# Shaping a nanobody against a DUF503 protein

A tyrosine near the end of the chain was the only aromatic residue in this site, a surface of helix and strand on a DUF503 domain-containing protein from Sporosarcina.

Target sequence: MIVFAEFSFIIPMAASLKDKRAVLRRMIDRVKNGYNVSISELDHQNLWQRTTLGVAAVASSTEAAEREIRRVQKFLESNPEWQMTEVQIDYVR

Starting nanobody: QVQLVESGGGLVQAGGSLTLSCVASGRTLFFLYMGWFRQAPGKEREFVAAISWSVGDTNYADSVKGRFTISRDDAKNTVYLQMNSLKPEETAVYYCAASTTGYDIDDPSQYKYWGQGTQVTVSS

Modelled complex:
Amino acid sequence: MIVFAEFSFIIPMAASLKDKRAVLRRMIDRVKNGYNVSISELDHQNLWQRTTLGVAAVASSTEAAEREIRRVQKFLESNPEWQMTEVQIDYVR
Amino acid sequence: QVQLVESGGGLVQAGGSLTLSCVASGRTLFFLYMGWFRQAPGKEREFVAAISWSVGDTNYADSVKGRFTISRDDAKNTVYLQMNSLKPEETAVYYCAASTTGYDIDDPSQYKYWGQGTQVTVSS
């Protein structure tokens, strides 16, 4: 079963693409190291203060995939350097 | 199916306290905010308080700051509204709501899911 989430953010303190990329690299690496998901930036690559991350979980049940995505969401929301502004969820399988 | 069910309403004297609860069930894992709104007879639904899902950031209407406290129990999928020093003008139906967006959290149009409401009556 596959659950796909899109998480959108603003990064109000970013003053450059370098600032944004530092936040993204650190957070993406922590997700890759701490969770059983695939993660990538999907949109706003050239904007300083916005990003959308895509996160996909594969598990034996929909409920297990949902739990992993929810764990990632809680982790991402806990970062004070950004504000999550939208969550979209797709049940791919 | 998401369901929000409020409880804890009732009759209380002015200056008294009540705690409202809202239990969320169904596919509730992906909310960004949960909030409380209230509607007095003949008035539009107005914002009371909201809390973020994971960080616990709180926002309050100016009229309730310092008297009301919103909190959340993640393990129980429950949001609480502690109401202290209640005033007669706070008599209303109180509604729990949930949103998947983080914009304009004081705007009822941003909330996709709503409970049925619980009556709070504050007598003088």

All structures and effects described here came from computation rather than experiment. Each mutant was compared with the working design, the best found up to that point. Numbering is sequential along each chain and follows no antibody scheme. Residues belong to the nanobody unless identified as the target's.

## Mutant 1: positions 28 and 109

Threonine 28 to glycine in CDR1 was paired with serine 109 to glutamate in CDR3. The starting nanobody had no reliable placement, so its contacts were unknown.

The pair was predicted to stabilize the complex and gave the new working design. The Gly28 backbone hydrogen-bonded to target Glu66 and Tyr91, while Glu109 made no lasting contact. Glycine may have let the loop approach closely, although the two effects were not separated.

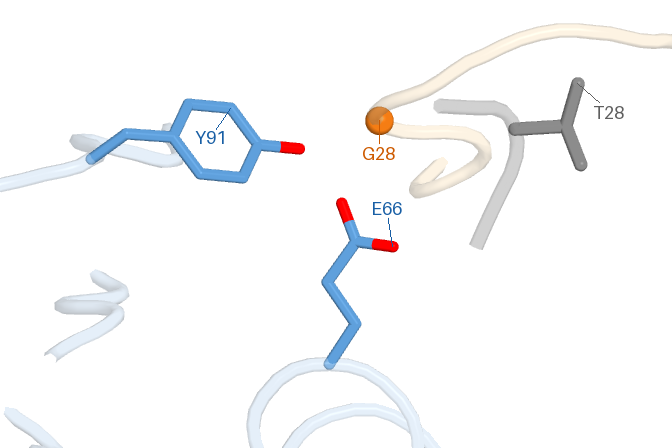
Threonine 28 to glycine near target Glu66 and Tyr91, with the old binder overlaid on the new pose (old side chain gray, new orange, target residues blue). Throughout, dashed lines are the polar contacts of just the one model drawn; the description keeps to bonds found in a majority of the models.

## Mutant 2: positions 30, 31, 54 and 100

This mutant combined phenylalanine 30 to tyrosine, phenylalanine 31 to isoleucine, serine 54 to aspartate and threonine 100 to alanine. In CDR1, Phe30 nestled among target Glu66, Ile69, Arg70 and Ile89, and the Phe31 backbone hydrogen-bonded to target Gln73. Ser54 in CDR2 met target Lys74 and Glu77, while Thr100 in CDR3 paired backbones with target Val87.

Severe destabilization was predicted, and the set was discarded. With no dependable pose, the loss could not be traced to one substitution.

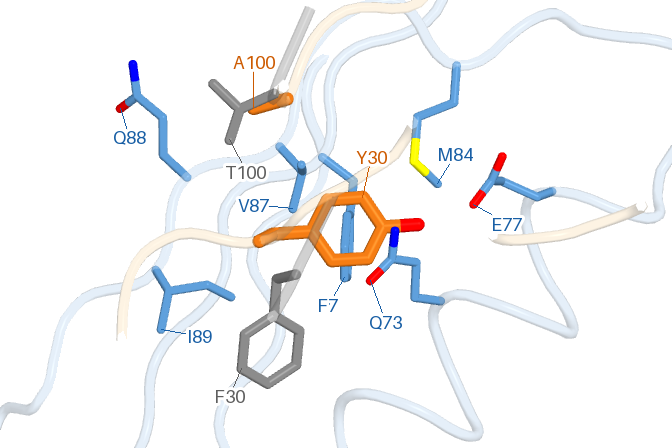
Phenylalanine 30 to tyrosine and threonine 100 to alanine, overlaid on the earlier pose near target Gln73, Val87 and Ile89.

## Mutant 3: position 103

Tyrosine 103 to phenylalanine removed the hydroxyl from a CDR3 ring resting on target Thr85.

Predicted stability was essentially unchanged, and tyrosine stayed. Phenylalanine made the same contact, suggesting that the hydroxyl contributed little.

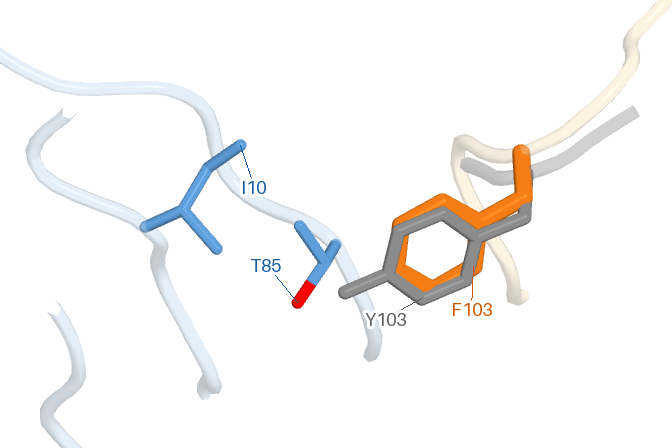
Tyrosine 103 to phenylalanine beside target Ile10 and Thr85.

## Mutant 4: positions 28, 100, 102 and 103

Glycine 28 to threonine came with threonine 100 to asparagine, glycine 102 to leucine and tyrosine 103 to phenylalanine. Gly28 had bonded to target Glu66 and Tyr91. Thr100 and Gly102 had paired backbones with target Val87 and Thr85, as neighboring strands do, with Tyr103 lying against the latter.

The combination was predicted to destabilize the complex and was dropped. Yet the pairing survived, Thr28 bonded to the same partners, Leu102 reached target Gln83, and framework Asp74 gained a salt bridge to target Arg70. These contacts did not explain the decline.

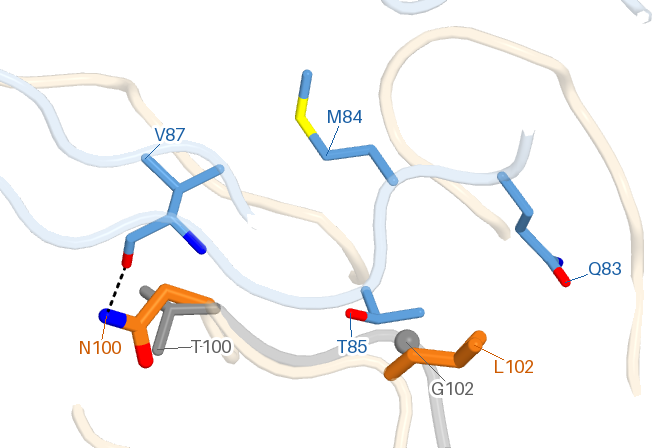
Threonine 100 to asparagine and glycine 102 to leucine along target Gln83, Thr85 and Val87.

## Mutant 5: position 32

Leucine 32 to isoleucine reshaped a CDR1 side chain lying along the target strand from Met84 to Val87.

The complex was predicted to be more stable, and Ile32 entered the working design. It touched the same residues, so branching nearer the backbone may simply have given a snugger fit.

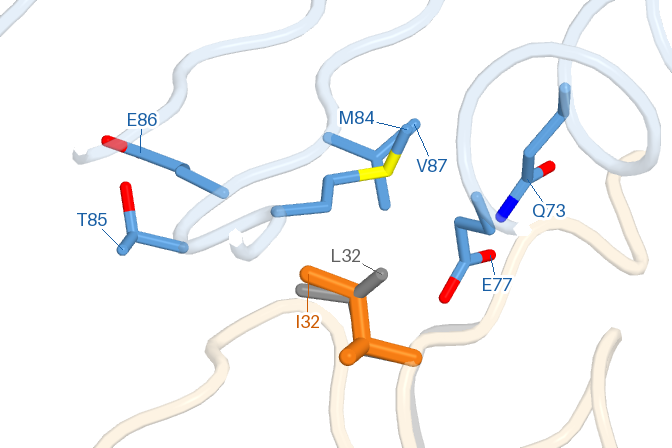
Leucine 32 to isoleucine against target Met84, Thr85, Glu86 and Val87.

## Mutant 6: position 54

Serine 54 to aspartate was now tested alone. The serine had touched target Lys74 and hydrogen-bonded to target Glu77.

The substitution was predicted to destabilize the complex greatly, so serine remained. No reliable pose emerged. A carboxylate here would probably repel target Glu77, and it could not donate a hydrogen bond as a hydroxyl can.

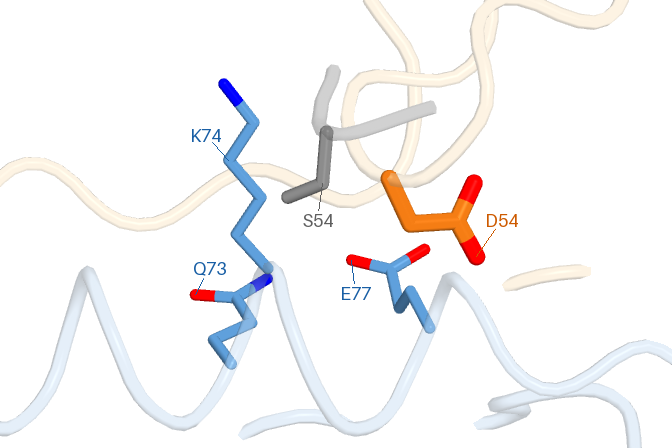
Serine 54 to aspartate, overlaid on the earlier pose near target Gln73, Lys74 and Glu77.

## Mutant 7: position 55

Valine 55 to leucine lengthened a CDR2 side chain that leaned on target Glu77.

The predicted effect was about neutral, and valine was retained. Leucine also reached target Ser78, but this polar neighbor apparently offered little to a hydrophobic group.

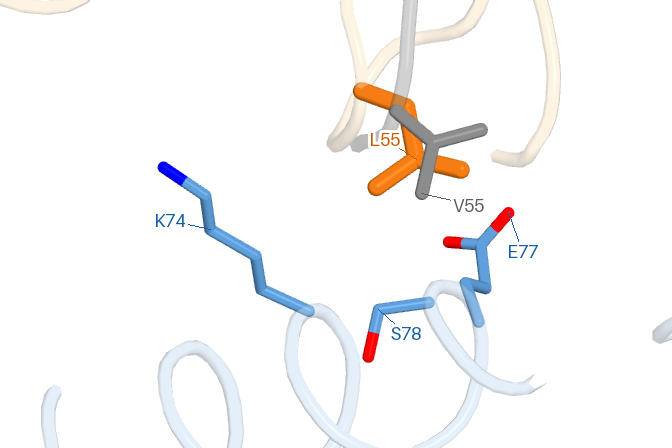
Valine 55 to leucine near target Lys74, Glu77 and Ser78.

## Mutant 8: positions 30 and 100

Phenylalanine 30 to glutamate accompanied threonine 100 to histidine. Phe30 had occupied the pocket lined by target Ile69 and Ile89, and Thr100 had both bonded to and rested against target Val87.

A large predicted destabilization ruled out the pair, which could not be placed with confidence. Putting a charge among isoleucines and beside target Glu66 was a plausible cause, though the histidine may have contributed.

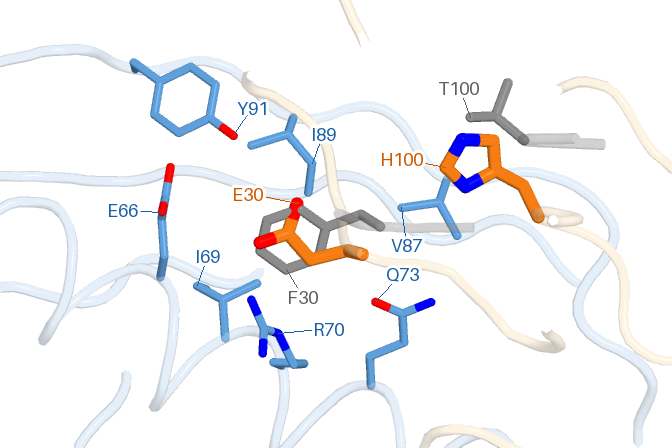
Phenylalanine 30 to glutamate and threonine 100 to histidine with target Glu66, Ile69, Val87 and Ile89.

## Mutant 9: position 31

Phenylalanine 31 to asparagine changed a residue whose only contact was a backbone hydrogen bond to target Gln73.

The complex was predicted to be far less stable, and Phe31 was kept. Asn31 only grazed target Gln73, which engaged Phe30 instead. Arg27 gained a salt bridge to target Glu66, but Ile32 and Thr100 lost their packing against target Thr85 and Val87, respectively. The ring may therefore have supported the shape of the loops.

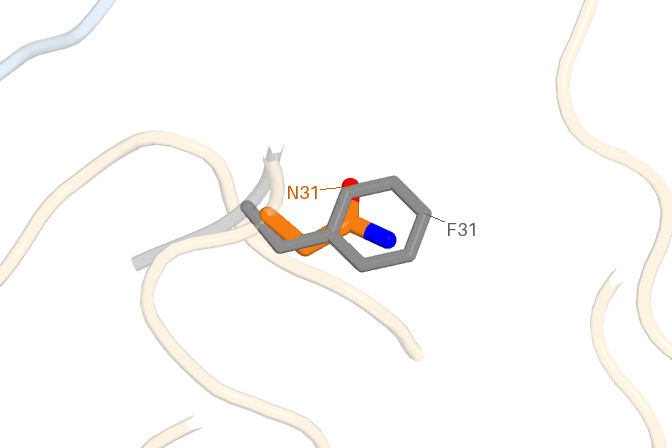
Phenylalanine 31 to asparagine, with no target residue near enough to draw.

## Mutant 10: position 30

Phenylalanine 30 to tyrosine, this time alone, added a hydroxyl to the ring seated among target Glu66, Ile69, Arg70 and Ile89.

That one group was predicted to destabilize the complex sharply and was rejected. The nanobody had no trustworthy pose. As the glutamate mutant had hinted, this pocket seemed to suit a nonpolar occupant, perhaps lacking room or a partner for a hydroxyl.

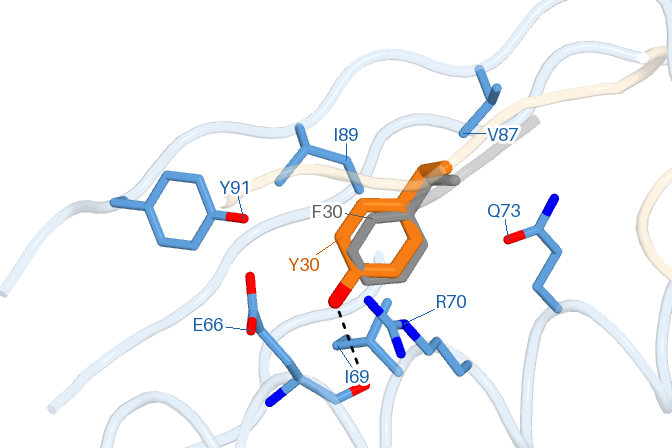
Phenylalanine 30 to tyrosine among target Glu66, Ile69, Arg70 and Ile89.

## Mutant 11: position 107

Aspartate 107 to arginine reversed the charge of a CDR3 residue with no persistent target contact.

Stabilization was predicted, and Arg107 joined the working design. It made no lasting contact either, leaving the gain unexplained. Longer-range attraction to the site's glutamates was one possibility.

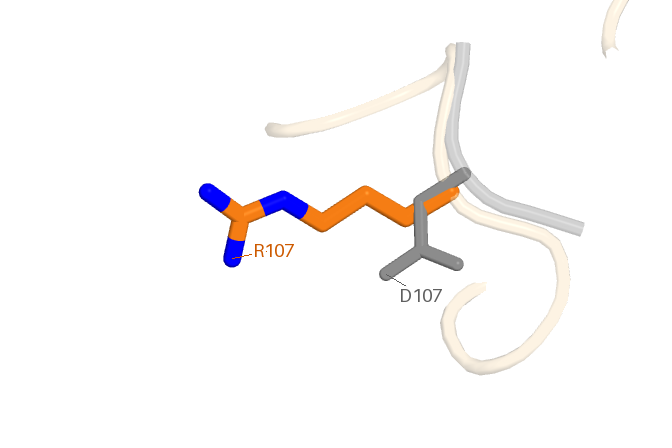
Aspartate 107 to arginine, with no target residue within drawing range.

## Mutant 12: positions 27, 28, 100 and 103

The substitutions were arginine 27 to tyrosine, glycine 28 to alanine, threonine 100 to aspartate and tyrosine 103 to arginine. Arg27 in CDR1 had lain against target Thr62, Glu66 and Tyr91, the last two also bonding to Gly28. Thr100 and Tyr103 had touched target Val87 and Thr85.

Together they were predicted to destabilize the complex severely, and none was kept. The pose became uncertain, possibly because two contact regions were disturbed at once.

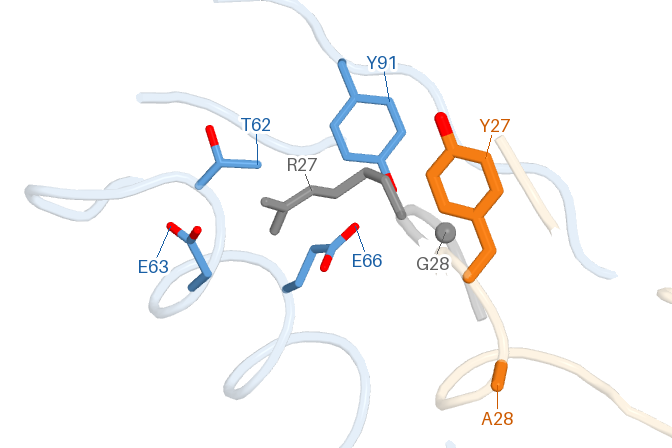
Arginine 27 to tyrosine and glycine 28 to alanine, overlaid on the earlier pose near target Thr62, Glu66 and Tyr91.

## Mutant 13: positions 54, 100, 101 and 102

Serine 54 to asparagine was combined with threonine 100 to arginine, threonine 101 to glutamine and glycine 102 to glutamate. Ser54 had contacted target Lys74 and Glu77. Thr100 and Gly102 had paired with the target strand, while Thr101 brushed target Thr85 and Glu86.

Predicted stability fell, so the working design stood. The old contacts persisted, and Glu102 added packing and a hydrogen bond to target Gln83. Nothing in these contacts accounted for the loss, though partly burying charged groups can be costly.

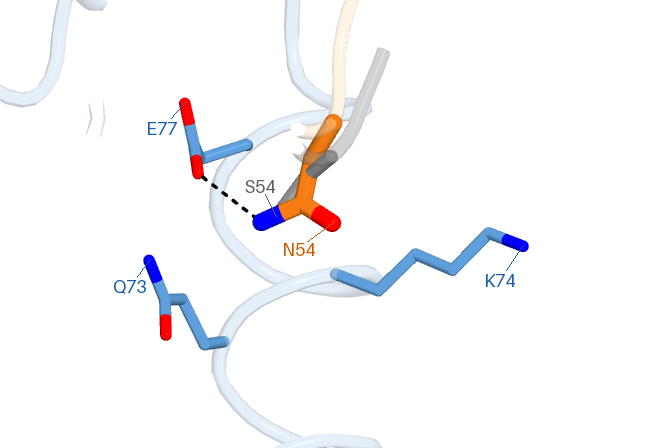
Serine 54 to asparagine beside target Gln73, Lys74 and Glu77.

## Mutant 14: positions 32 and 100

Isoleucine 32 to methionine and threonine 100 to glutamine replaced two branched residues, the first spanning target Met84 to Val87 and the second meeting target Val87.

The prediction was a much less stable complex with no settled pose, and both were discarded. Flexible side chains may have fitted the strand less well, but neither was tested alone.

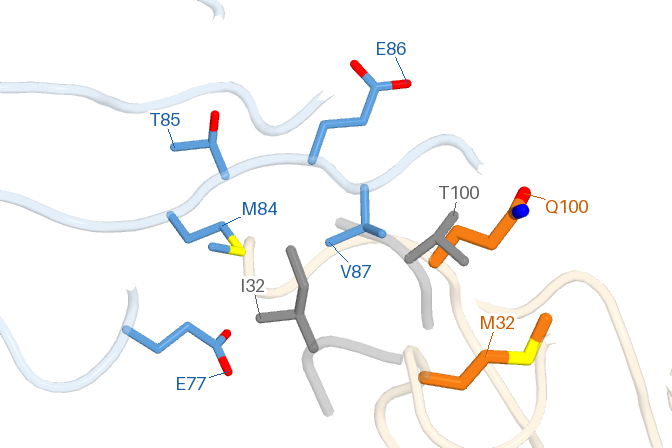
Isoleucine 32 to methionine and threonine 100 to glutamine along target Met84 to Val87.

## Mutant 15: position 28

Glycine 28 to leucine added a side chain where the backbone had bonded to target Glu66 and Tyr91.

This was predicted to destabilize the complex strongly, and glycine stayed. Leu28 rested on target Tyr91, but the hydrogen bonds vanished. Thr100 also lost its packing against target Val87, although the Gly102 backbone gained a bond to target Gln83. Bulk probably held CDR1 away, consistent with the poorer showing of designs carrying threonine or alanine here.

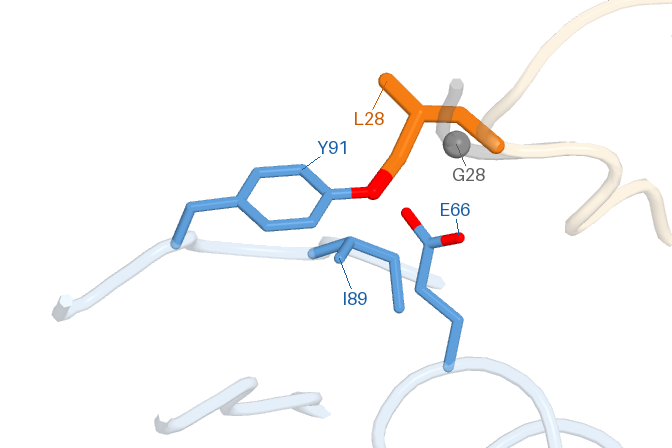
Glycine 28 to leucine near target Glu66, Ile89 and Tyr91.

## Mutant 16: positions 52, 53, 100 and 101

Serine 52 to histidine and tryptophan 53 to glutamine came with threonine 100 to phenylalanine and threonine 101 to valine. Neither CDR2 residue had made steady contact. Thr100 had engaged target Val87, and Thr101 had skimmed target Thr85 and Glu86.

The set was predicted to stabilize the complex, and all four were carried forward. His52 touched and hydrogen-bonded to target Glu77, Gln53 stayed free, and Phe100 and Val101 preserved the earlier contacts. Phe30 took over target Gln73 from Phe31, Ile32 lost target Thr85, and Val55 lost target Glu77. Framework Arg72 drew near the like-charged target Lys74. The histidine's bond or a more hydrophobic CDR3 may have helped, but their contributions could not be separated.

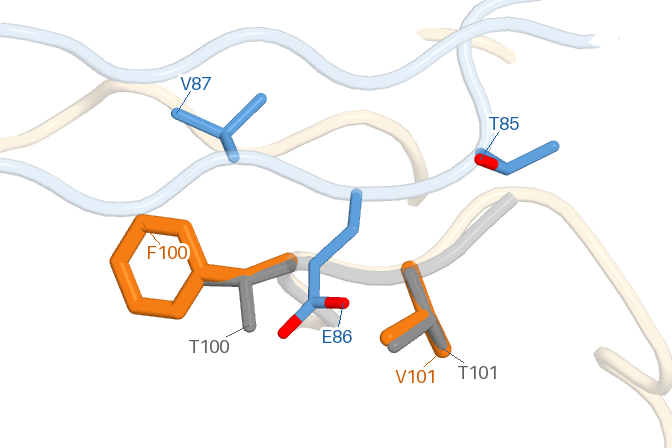
Threonine 100 to phenylalanine and threonine 101 to valine beside target Thr85, Glu86 and Val87.

## Mutant 17: positions 32, 54, 102 and 103

This mutant carried isoleucine 32 to phenylalanine, serine 54 to tyrosine, glycine 102 to glutamine and tyrosine 103 to leucine. Ile32 had touched target Met84, Glu86 and Val87, and Ser54 had met target Lys74 and Glu77. Gly102 and Tyr103 had shared target Thr85.

Heavy destabilization was predicted, and the set was rejected. No reliable placement was found, perhaps because three enlarged side chains crowded the interface.

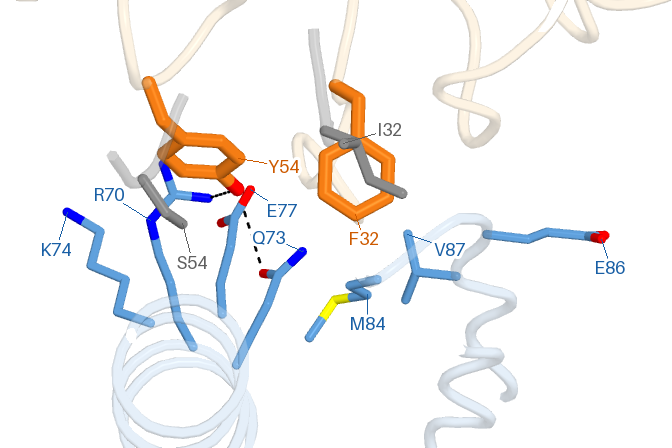
Isoleucine 32 to phenylalanine and serine 54 to tyrosine near target Lys74, Glu77, Met84 and Val87.

## What the predictions favored

The best design was mutant 16, which inherited the substitutions of mutants 1, 5 and 11. It had a confidently modelled interface and was predicted to form a far more stable complex than the starting nanobody.

Final sequence: QVQLVESGGGLVQAGGSLTLSCVASGRGLFFIYMGWFRQAPGKEREFVAAIHQSVGDTNYADSVKGRFTISRDDAKNTVYLQMNSLKPEETAVYYCAASFVGYDIDRPEQYKYWGQGTQVTVSS

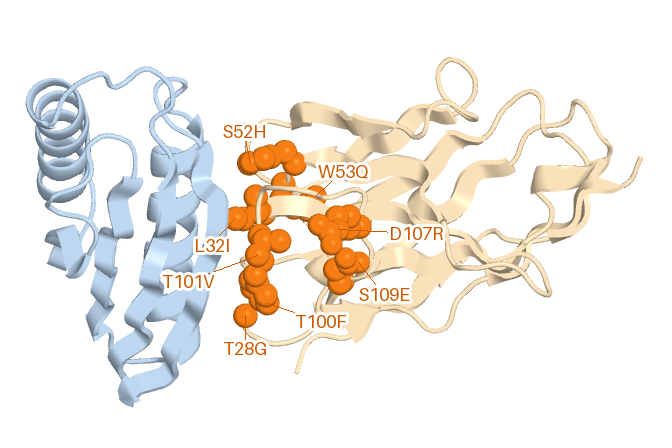
The whole final complex, with the target pale blue, the binder pale orange and side chains that differ from the start as orange spheres.

In CDR1, the predictions favored glycine at 28 for backbone bonds to target Glu66 and Tyr91, with Arg27 packed alongside. They preferred phenylalanine at 30 in the pocket by target Ile69 and Ile89, phenylalanine at 31 as a likely support, and isoleucine at 32 against the target strand.

In CDR2, the favored design offered target Glu77 two hydrogen-bond donors, His52 and Ser54, while framework Asp74 formed a salt bridge with target Lys74. CDR3 paired its backbone at 100 and 102 with target Val87 and Thr85. It accommodated phenylalanine at 100 and either tyrosine or phenylalanine at 103, and did better with arginine than aspartate at 107.

The clearest things to avoid were bulk at 28, a polar group at 30, asparagine at 31 and a negative charge at 54. Replacing Gly102 or putting methionine or phenylalanine at 32 also fared poorly, though only in combinations. Overall, the predictions favored preserving backbone hydrogen bonds and close nonpolar fit over simply adding contacts.